# Antibody variants against a nickel-type superoxide dismutase maturation protease

An arginine projected from a helix at the modelled binding site on this target, the nickel-type superoxide dismutase maturation protease from Chloroflexota. The site also took in hydrophobic strand residues and several acidic side chains. Computation, not measurement, supplied the structures and judged whether each swap raised, lowered or preserved binding.

Target sequence: MEGELPRSGWREMALWLIRRRRLFRVTGDSMTPTLMSGAVVMLDPRAYRSRRPQEDEIVVTRHPRNTGLQIVKRVAAVIESRTESSAPSIGLILASDNAAAGADSRTFGPVGLDLVLGKVVSCLRQ

Starting antibody Fv: VH: QVQLVQSGAEVKKPGASVKVSCKAFGYTFILYDIHWVRQAPGQGLEWVGWINPYDGVTNYAQKFQGRVTMTRDTSISTAYMELSRLRSDDTAVYYCARPAGRGRLGFIWGQGTMVTVSS VL: DIQMTQSPSSVSASVGDRVTIACRASESVGGLFNWYQQRPGKAPQLLIYAAIHLKSGVPSRFSGSGSGTDFTLTINSLQPEDFATYYCQQQFSDPPTFGGGTKLEIK

Predicted structure:
């Protein structure tokens, strides 16, 4: 079904056991109805080693203004910036699936790749 | 294939109300907001509001506050927009639309519903 | 609300011409910027999302560019079916807002 995050199967559990997946617990309502508060998802921390995030992927990042907090959001856009003195940098415009809930890039602006902890690849439990 | 199919054209007198329906096909209805946008003859596109079909939460443009009500029936994957106290300048084509992707990625539009308000 | 200023309001061109349409947002829209084509009597149809990405099935003669507040739609080598009205839209903040439109007419 379009727009649905796949459920974790035995392959995802195996990847978790060999540390190729991390568990993440969703808090708050910003990703409803895709992810309910209390949902547990599988995170692939290596998803972006060799490629950049793409629009419509779900990511876990550190909050750009409070890096001790971890947040789950959807990538709405991937932007590049370039200055005369530096290589192009990549920023993510993050959006909540629930437009009425939660802060996202409308509030805190673009999020750099250095704050991305991984890609959400499946939902273990809602 | 994703498709939004709207109810047929309506002719109303000033002061009446109109209710336009938008039936969704080809996707999980509750996962995407439904937006309503209107276009008066020869004019541009004007956003009316959105409804979240999952929980029924709405957001209306200030211009329409107090006159518009958006609802949905998830059992038939259908959204509704009702506009009351109609006036001649409400004559327009009314479109429903949803985001093309969960990350906003533009709109997919219904075919439009012509609402004509005349005495 | 973020205002979208689209120019020109109309343009006359011939088949084979190159046409450029501009749109300016009153504040940064973070790349969440779209272009639509609307033929007479039809609903708008998405051409370009996220400023630069062609929707599947859209001919490669269409291209988008820009960032921040200034965005451009370019149509290379116009075809007869391209004579329509074009709208820009920001989808960054609620309410999503549209430009005033650019009517592309045959010369």
């Amino acid at each position: 079904m379009e727009g649905e995050l796949p459920r974790s199967g035995w392959r995802e559990m195996a990847l978790w056991l060999i540390r190729r997946r991390r568990l993440f617990r969703v808090t708050g309502d910003s990703m409803t109805p895709t992810l309910m508060s209390g949902a547990v998802v599988m995170l692939d921390p290596r998803a972006y080693r060799s490629r950049r995030p793409q629009e419509d992927e779900i990511v876990v990042t550190r909050h750009p203004r409070n890096t001790g907090l971890q947040i789950v959001k959807r990538v709405a856009a991937v932007i590049e910036s370039r200055t005369e003195s530096s290589a192009p940098s990549i920023g993510l415009i993050l959006a909540s699936d629930n437009a009425a809930a939660g802060a996202d890039s409308r509030t805190f602006g673009p999020v750099g790749l250095d704050l991305v902890l991984g890609k959400v690849v499946s939902c273990l439990r809602q | 294939q994703v498709q939004l199919v709207q109810s047929g054209a309506e002719v109303k007198k000033p002061g009446a109300s109109v209710k336009v329906s938008c039936k969704a096909f080809g996707y999980t209805f509750i996962l995407y907001d439904i937006h309503w946008v209107r276009q008066a003859p020869g004019q541009g596109l004007e956003w009316v509001g959105w409804i979240n079909p999952y929980d029924g939460v709405t957001n209306y443009a200030q211009k329409f506050q107090g006159r518009v009500t958006m609802t949905r029936d998830t059992s038939i994957s259908t959204a509704y927009m009702e506009l009351s106290r109609l006036r001649s300048d409400d004559t327009a084509v009314y479109y429903c639309a949803r985001p093309a992707g969960r990350g906003r990625l533009g709109f997919i539009w219904g075919q439009g519903t012509m609402v004509t308000v005349s005495s | 609300d973020i205002q979208m200023t689209q120019s020109p309001s109309s343009v006359s061109a011939s088949v084979g011409d190159r046409v450029t349409i501009a749109c300016r947002a009153s504040e940064s829209v973070g790349g969440l910027f779209n272009w639509y084509q609307q033929r007479p009597g039809k609903a708008p149809q998405l051409l370009i999302y996220a400023a630069i990405h062609l929707k599947s099935g859209v001919p490669s003669r269409f291209s988008g560019s820009g960032s921040g507040t200034d965005f451009t739609l370019t149509i290379n080598s116009l075809q007869p079916e391209d004579f329509a009205t074009y709208y820009c839209q920001q989808q960054f903040s609620d309410p999503p807002t549209f430009g005033g439109g650019t009517k592309l007419e045959i010369k």

Binder residues are marked HC (heavy chain) or LC (light chain), and unmarked residues belong to the target. Numbering is sequential along each chain.

## 1. LC F92L

LC Phe92, in CDR-L3, lay against the target's helical Arg106. Benchmarked against the starting design, the F92L mutant ranked far lower for predicted binding. It could not be placed reliably on the target. Leucine probably lacked the flat aromatic face that suits an arginine side chain.

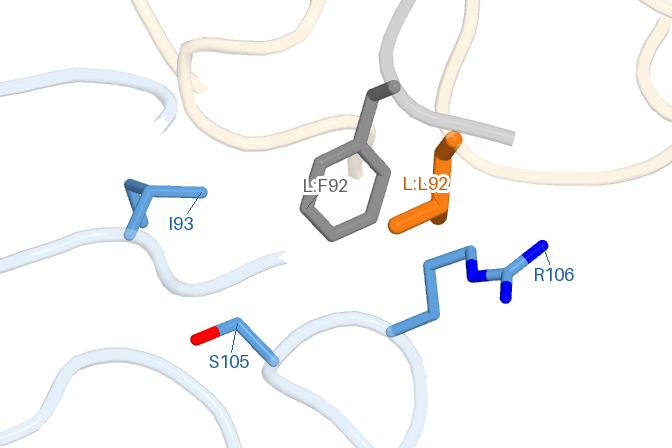
LC F92L near Ile93, Ser105 and Arg106, with the old side chain gray, the new one orange and target residues blue. Here and below, any dashes link polar atoms that lie close in one sampled model; a bond that most other predictions lack is treated as absent in the text.

## 2. HC Y27T

HC Tyr27, in CDR-H1, only grazed Glu2. Introducing Y27T was predicted to lower binding, and no dependable model of the complex emerged. So faint a contact did not explain the loss, though the ring may have supported its own loop.

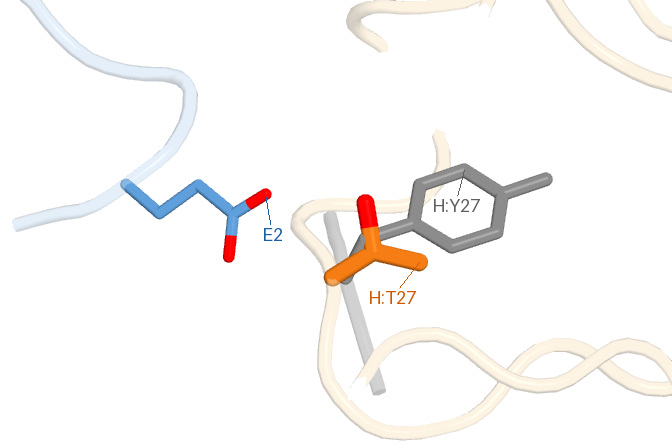
HC Y27T beside target Glu2.

## 3. HC N52D

HC Asn52, in CDR-H2, brushed Asn98. In the N52D mutant, the modelled interaction was greatly weakened, and its geometry became uncertain. Aspartate is close to asparagine in size, so the added charge or the lost hydrogen-bond donor was the likelier cause.

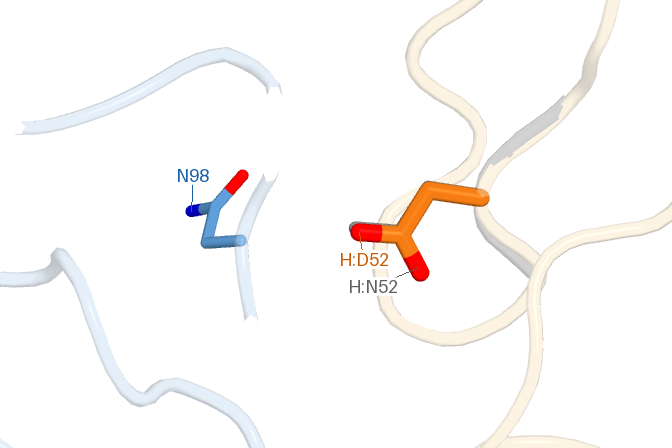
HC N52D overlaid on the earlier design's pose, with target Asn98.

## 4. HC G101R

HC Gly101, in CDR-H3, made slight contact with Asp56. Engineered into the current lead, still the starting design, G101R roughly preserved predicted binding and was not kept. The arginine rested on Asp56 without forming a salt bridge, while HC Arg102 lost its backbone hydrogen bond to that residue. The two changes may have cancelled out.

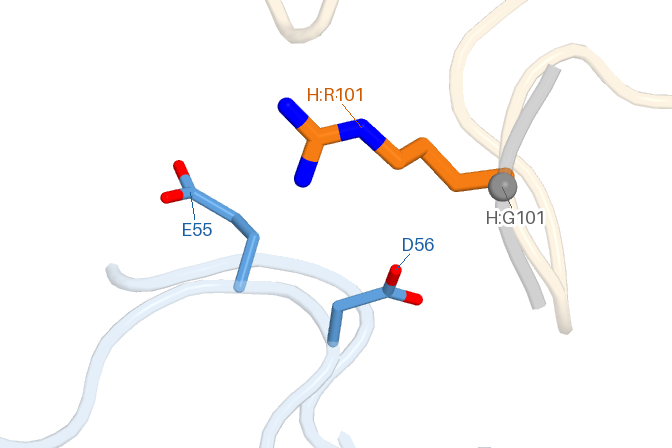
HC G101R with target Glu55 and Asp56.

## 5. LC L32W

LC Leu32, in CDR-L1, sat against the strand residues Ala76 and Ile93. Computed scoring placed L32W above the current lead, and the swap was carried forward.

The tryptophan spanned Ile93 and Arg106, suggesting that its broad ring suited both a hydrophobic surface and a cationic neighbour. Elsewhere, LC Tyr49 gained packing and a hydrogen bond with Glu55, and LC His53 bonded to the Val78 backbone. HC Arg98 lost its salt bridge to Glu2.

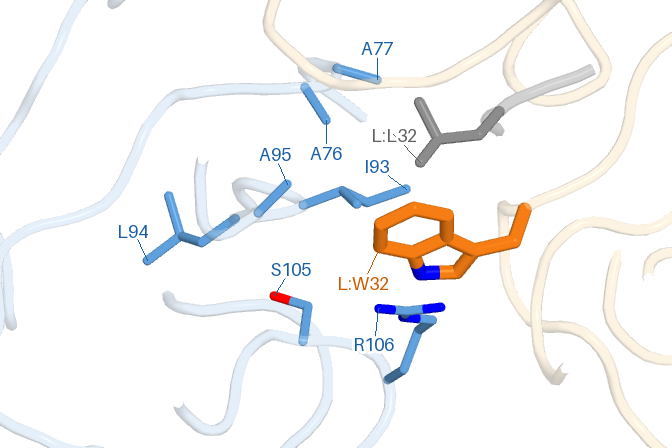
LC L32W among target Ala76, Ile93, Ser105 and Arg106.

## 6. HC L31G + LC H53L

HC Leu31 lightly touched Glu4, Pro33 and Thr34, while LC His53, in CDR-L2, hydrogen-bonded to the Val78 backbone. Adding L31G + H53L was expected to make binding little different, and the pair was set aside.

HC Gly31 just reached Pro33. LC Leu53 and LC Ile52 settled on Ile79, LC Trp32 added contact with Ser105, and HC Arg98 regained its Glu2 salt bridge. These gains may have balanced the lost side chain and hydrogen bond.

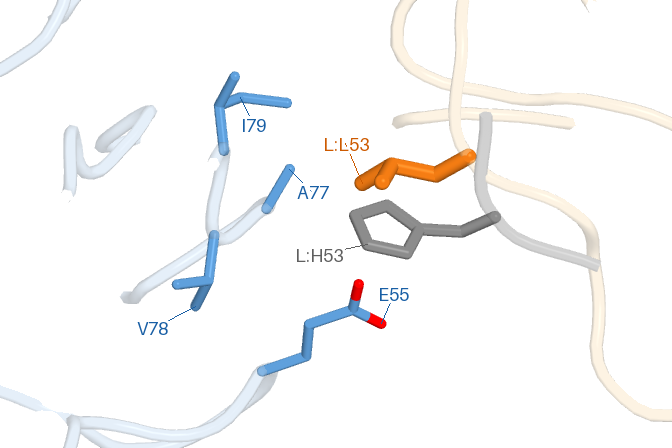
LC H53L with target Glu55, Ala77, Val78 and Ile79.

## 7. LC F92Y

This swap added a hydroxyl to the LC Phe92 ring, which lay on Arg106. Against the current lead, the F92Y mutant ranked lower for predicted binding. Tyrosine kept the packing and added a hydrogen bond to the Arg106 backbone, so the contacts did not account for the drop. Stripping water from the hydroxyl may have cost more than the bond returned.

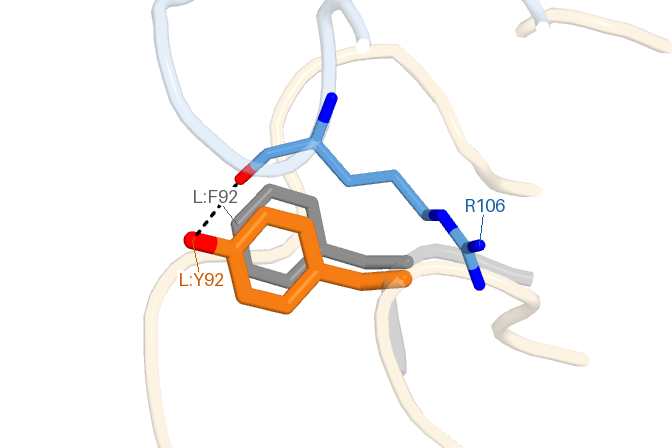
LC F92Y beside target Arg106.

## 8. HC L105A

HC Leu105, in CDR-H3, rested on Ala76. Introducing L105A was predicted to lower binding sharply, and left no trustworthy bound arrangement. Alanine was probably too short to fill the space next to such a small target side chain.

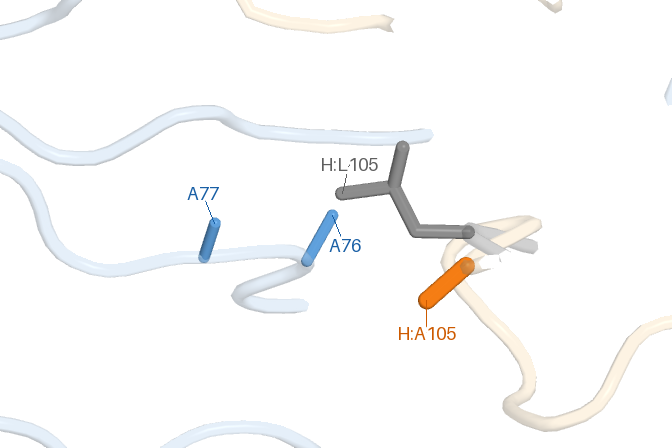
HC L105A with target Ala76 and Ala77.

## 9. HC Y32R

HC Tyr32, in CDR-H1, skimmed Glu2. In the Y32R mutant, the computed interaction was weakened.

The new arginine sat close to the like charge of Arg74. HC Arg102 lost its salt bridge to Asp97 and its hydrogen bonds to Thr34 and the Gly3 backbone. Repulsion plausibly disturbed that network, outweighing new links from HC Thr28 to Glu4 and from HC Arg98 to Glu2.

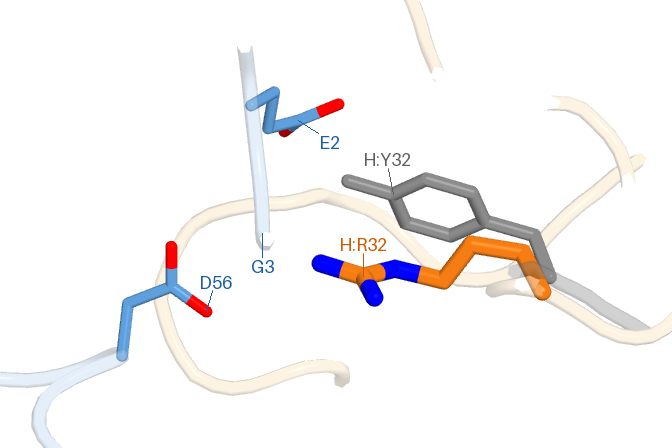
HC Y32R with target Glu2, Gly3 and Asp56.

## 10. HC G101Y

HC Gly101 still made only glancing contact with Asp56. Engineered into the current lead, G101Y left predicted binding about the same and was not retained. The ring leaned on Asp56, and HC Thr28 gained a hydrogen bond to Glu4. As with arginine, the position seemed to accept bulk without benefiting from it.

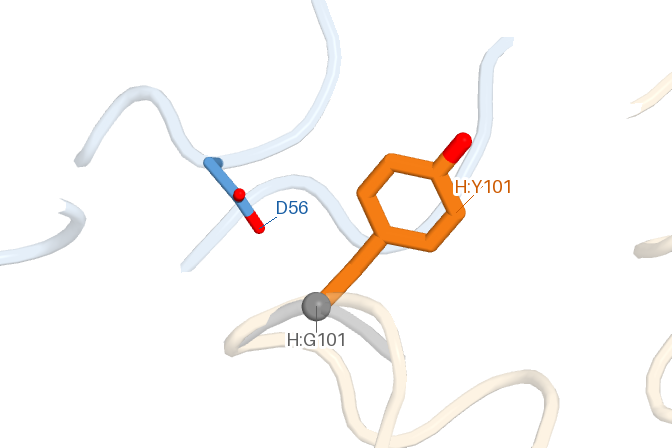
HC G101Y beside target Asp56.

## 11. HC W50D + HC G103I

HC Trp50 lay against Ala99, and HC Gly103 brushed Asp56, Arg74, Ala76 and Ala95. Scoring placed W50D + G103I far below the current lead for predicted binding, with no convincing fit to the target. Aspartate removed an aromatic surface, and isoleucine may have crowded a tight spot, but neither swap was tested alone.

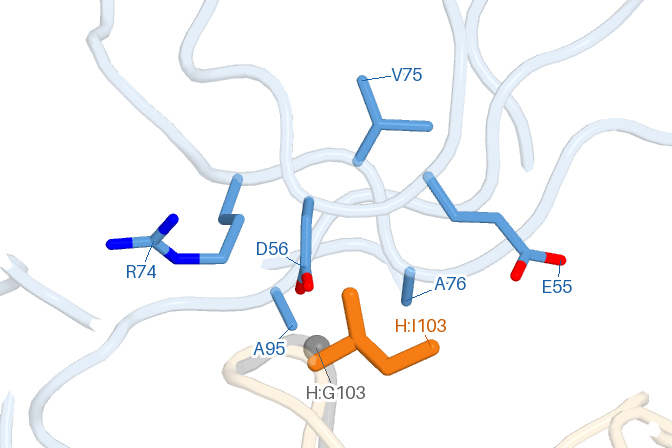
HC G103I among target Asp56, Arg74, Ala76 and Ala95.

## 12. HC L105I + LC H53L

HC Leu105 contacted Ala76, and LC His53 bonded to the Val78 backbone. Adding L105I + H53L was expected to make binding tighter, and this mutant became the current lead.

HC Ile105 stayed on Ala76, while LC Leu53 and LC Ile52 met Ile79. HC Arg102 traded its Gly3 backbone bond for a salt bridge to Glu4. Better hydrophobic coverage of the strands was a plausible reason, although neither swap could be credited separately.

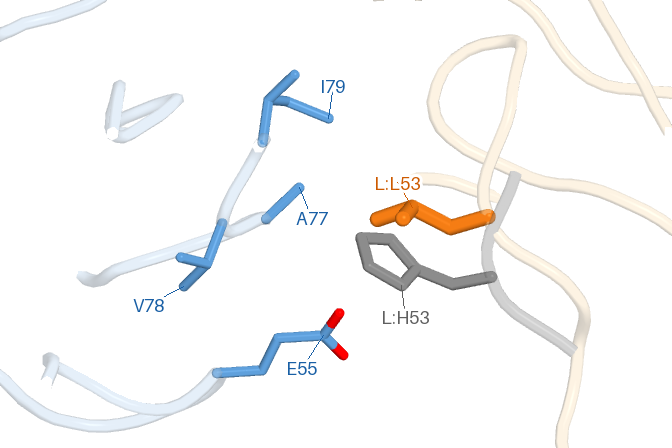
LC H53L near target Glu55, Ala77, Val78 and Ile79.

## 13. HC L31G

HC Leu31 now pressed against Glu4. Benchmarked against the current lead, the L31G mutant ranked lower for computed binding.

Glycine only grazed Pro33 and Asp97. HC Thr28, HC Ile30 and HC Tyr54 picked up contacts, but HC Arg102 lost its Glu4 salt bridge, Thr34 hydrogen bond and Asp56 packing. The leucine may have helped seat that arginine, and its removal may also have masked a gain in mutant 6.

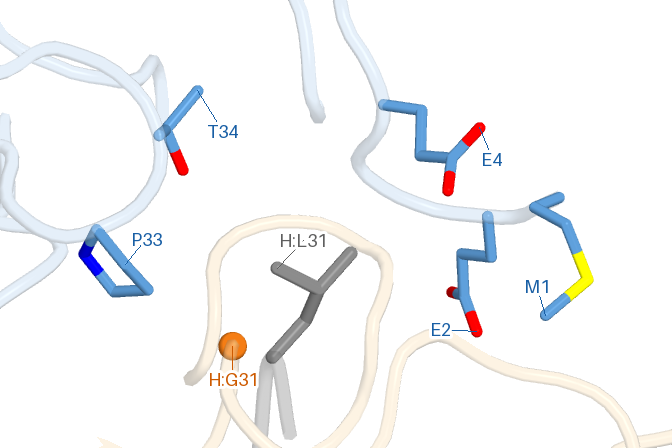
HC L31G with target Glu2, Glu4, Pro33 and Thr34.

## 14. HC Y54I + LC W32Q

HC Tyr54 covered Pro33, and LC Trp32 bridged Ile93 and Arg106. Introducing Y54I + W32Q was predicted to lower binding greatly, and the complex could not be modelled with confidence. Both swaps removed rings that probably supplied close packing, so the loss could not be assigned to either one.

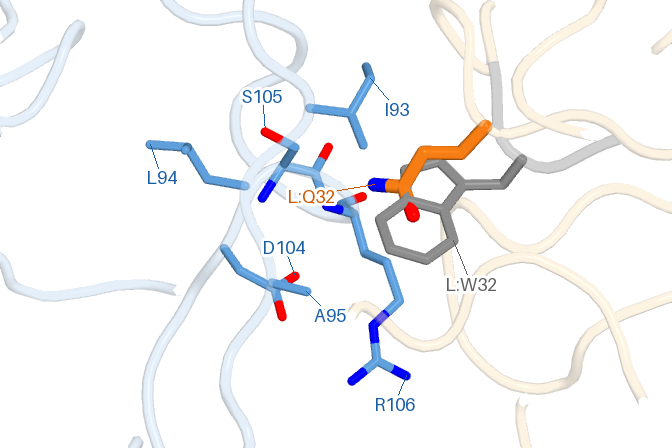
LC W32Q among target Ile93, Ala95, Ser105 and Arg106.

## 15. HC A100K

HC Ala100, in CDR-H3, had no consistent target contact. In the A100K mutant, the modelled interaction was strengthened, and the swap was kept. Lysine formed a salt bridge with Glu55, apparently bringing a complementary charge to an acid beyond alanine's reach. HC Arg102 recovered its Gly3 backbone bond and gave up the Glu4 salt bridge.

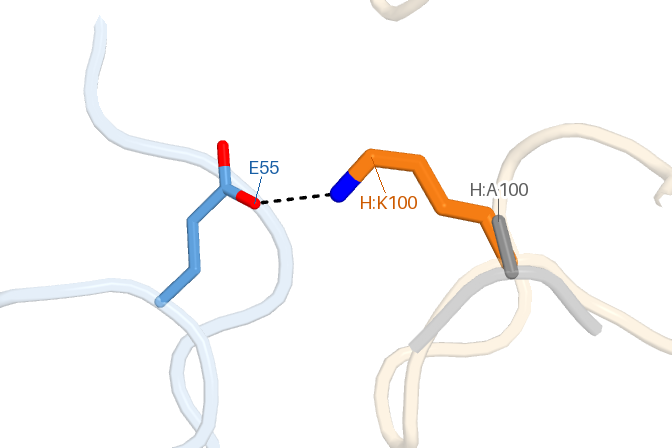
HC A100K beside target Glu55.

## 16. LC G31Y

LC Gly31, in CDR-L1, scarcely reached Ile93. Computed scoring placed G31Y above the current lead, and it was adopted. The tyrosine lay across Ile79, Ile93 and Pro110, probably burying a hydrophobic patch that glycine had left open.

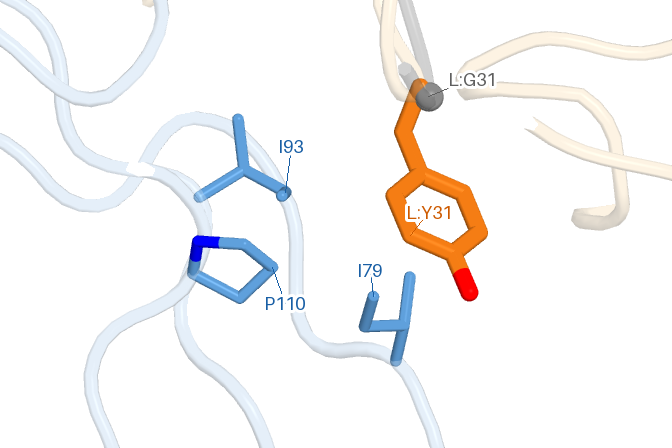
LC G31Y with target Ile79, Ile93 and Pro110.

## The resulting design

Mutant 16 was the best overall, combining HC A100K + HC L105I + LC G31Y + LC L32W + LC H53L. It ranked far above the start for predicted binding, and its interface was modelled with confidence.

Final sequence: VH: QVQLVQSGAEVKKPGASVKVSCKAFGYTFILYDIHWVRQAPGQGLEWVGWINPYDGVTNYAQKFQGRVTMTRDTSISTAYMELSRLRSDDTAVYYCARPKGRGRIGFIWGQGTMVTVSS VL: DIQMTQSPSSVSASVGDRVTIACRASESVGYWFNWYQQRPGKAPQLLIYAAILLKSGVPSRFSGSGSGTDFTLTINSLQPEDFATYYCQQQFSDPPTFGGGTKLEIK

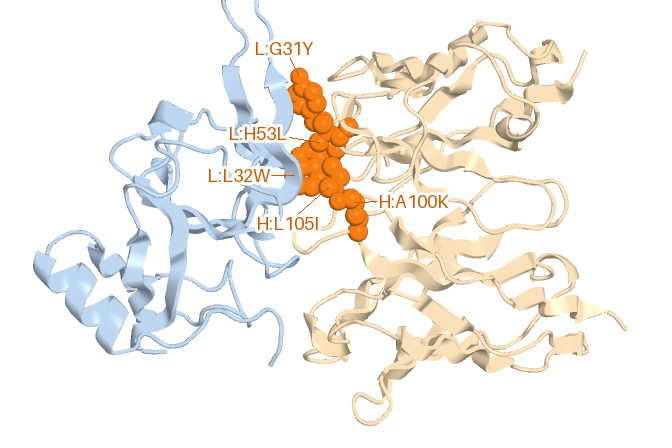
The whole final complex, with the target pale blue, the binder pale orange and side chains that differ from the start as orange spheres.

## What the target wanted from a binder

The predictions favored broad hydrophobic coverage from the light chain: tyrosine at LC 31 over Ile79, Ile93 and Pro110, tryptophan at LC 32 between Ile93 and Arg106, and phenylalanine at LC 92 against Arg106. Leucine at LC 53 on Ile79 and isoleucine at HC 105 on Ala76 were favored as a pair.

They also favored positive charge aimed at acids. HC Lys100 shared Glu55 with LC Tyr49, while HC Arg102 paired with Asp97 and bonded to Thr34 and Asp56. HC Arg104 on the Ser96 and Asp97 backbone, and HC Tyr54 on Pro33, extended the modelled interface.

Bulk at HC 101 brought no predicted benefit. The models argued against leucine or tyrosine at LC 92, trimming HC 27, HC 31 or HC 105, aspartate at HC 52, and arginine at HC 32 near Arg74. On the less direct evidence of double mutants, they also favored leaving HC Trp50, HC Tyr54 and HC Gly103 in place.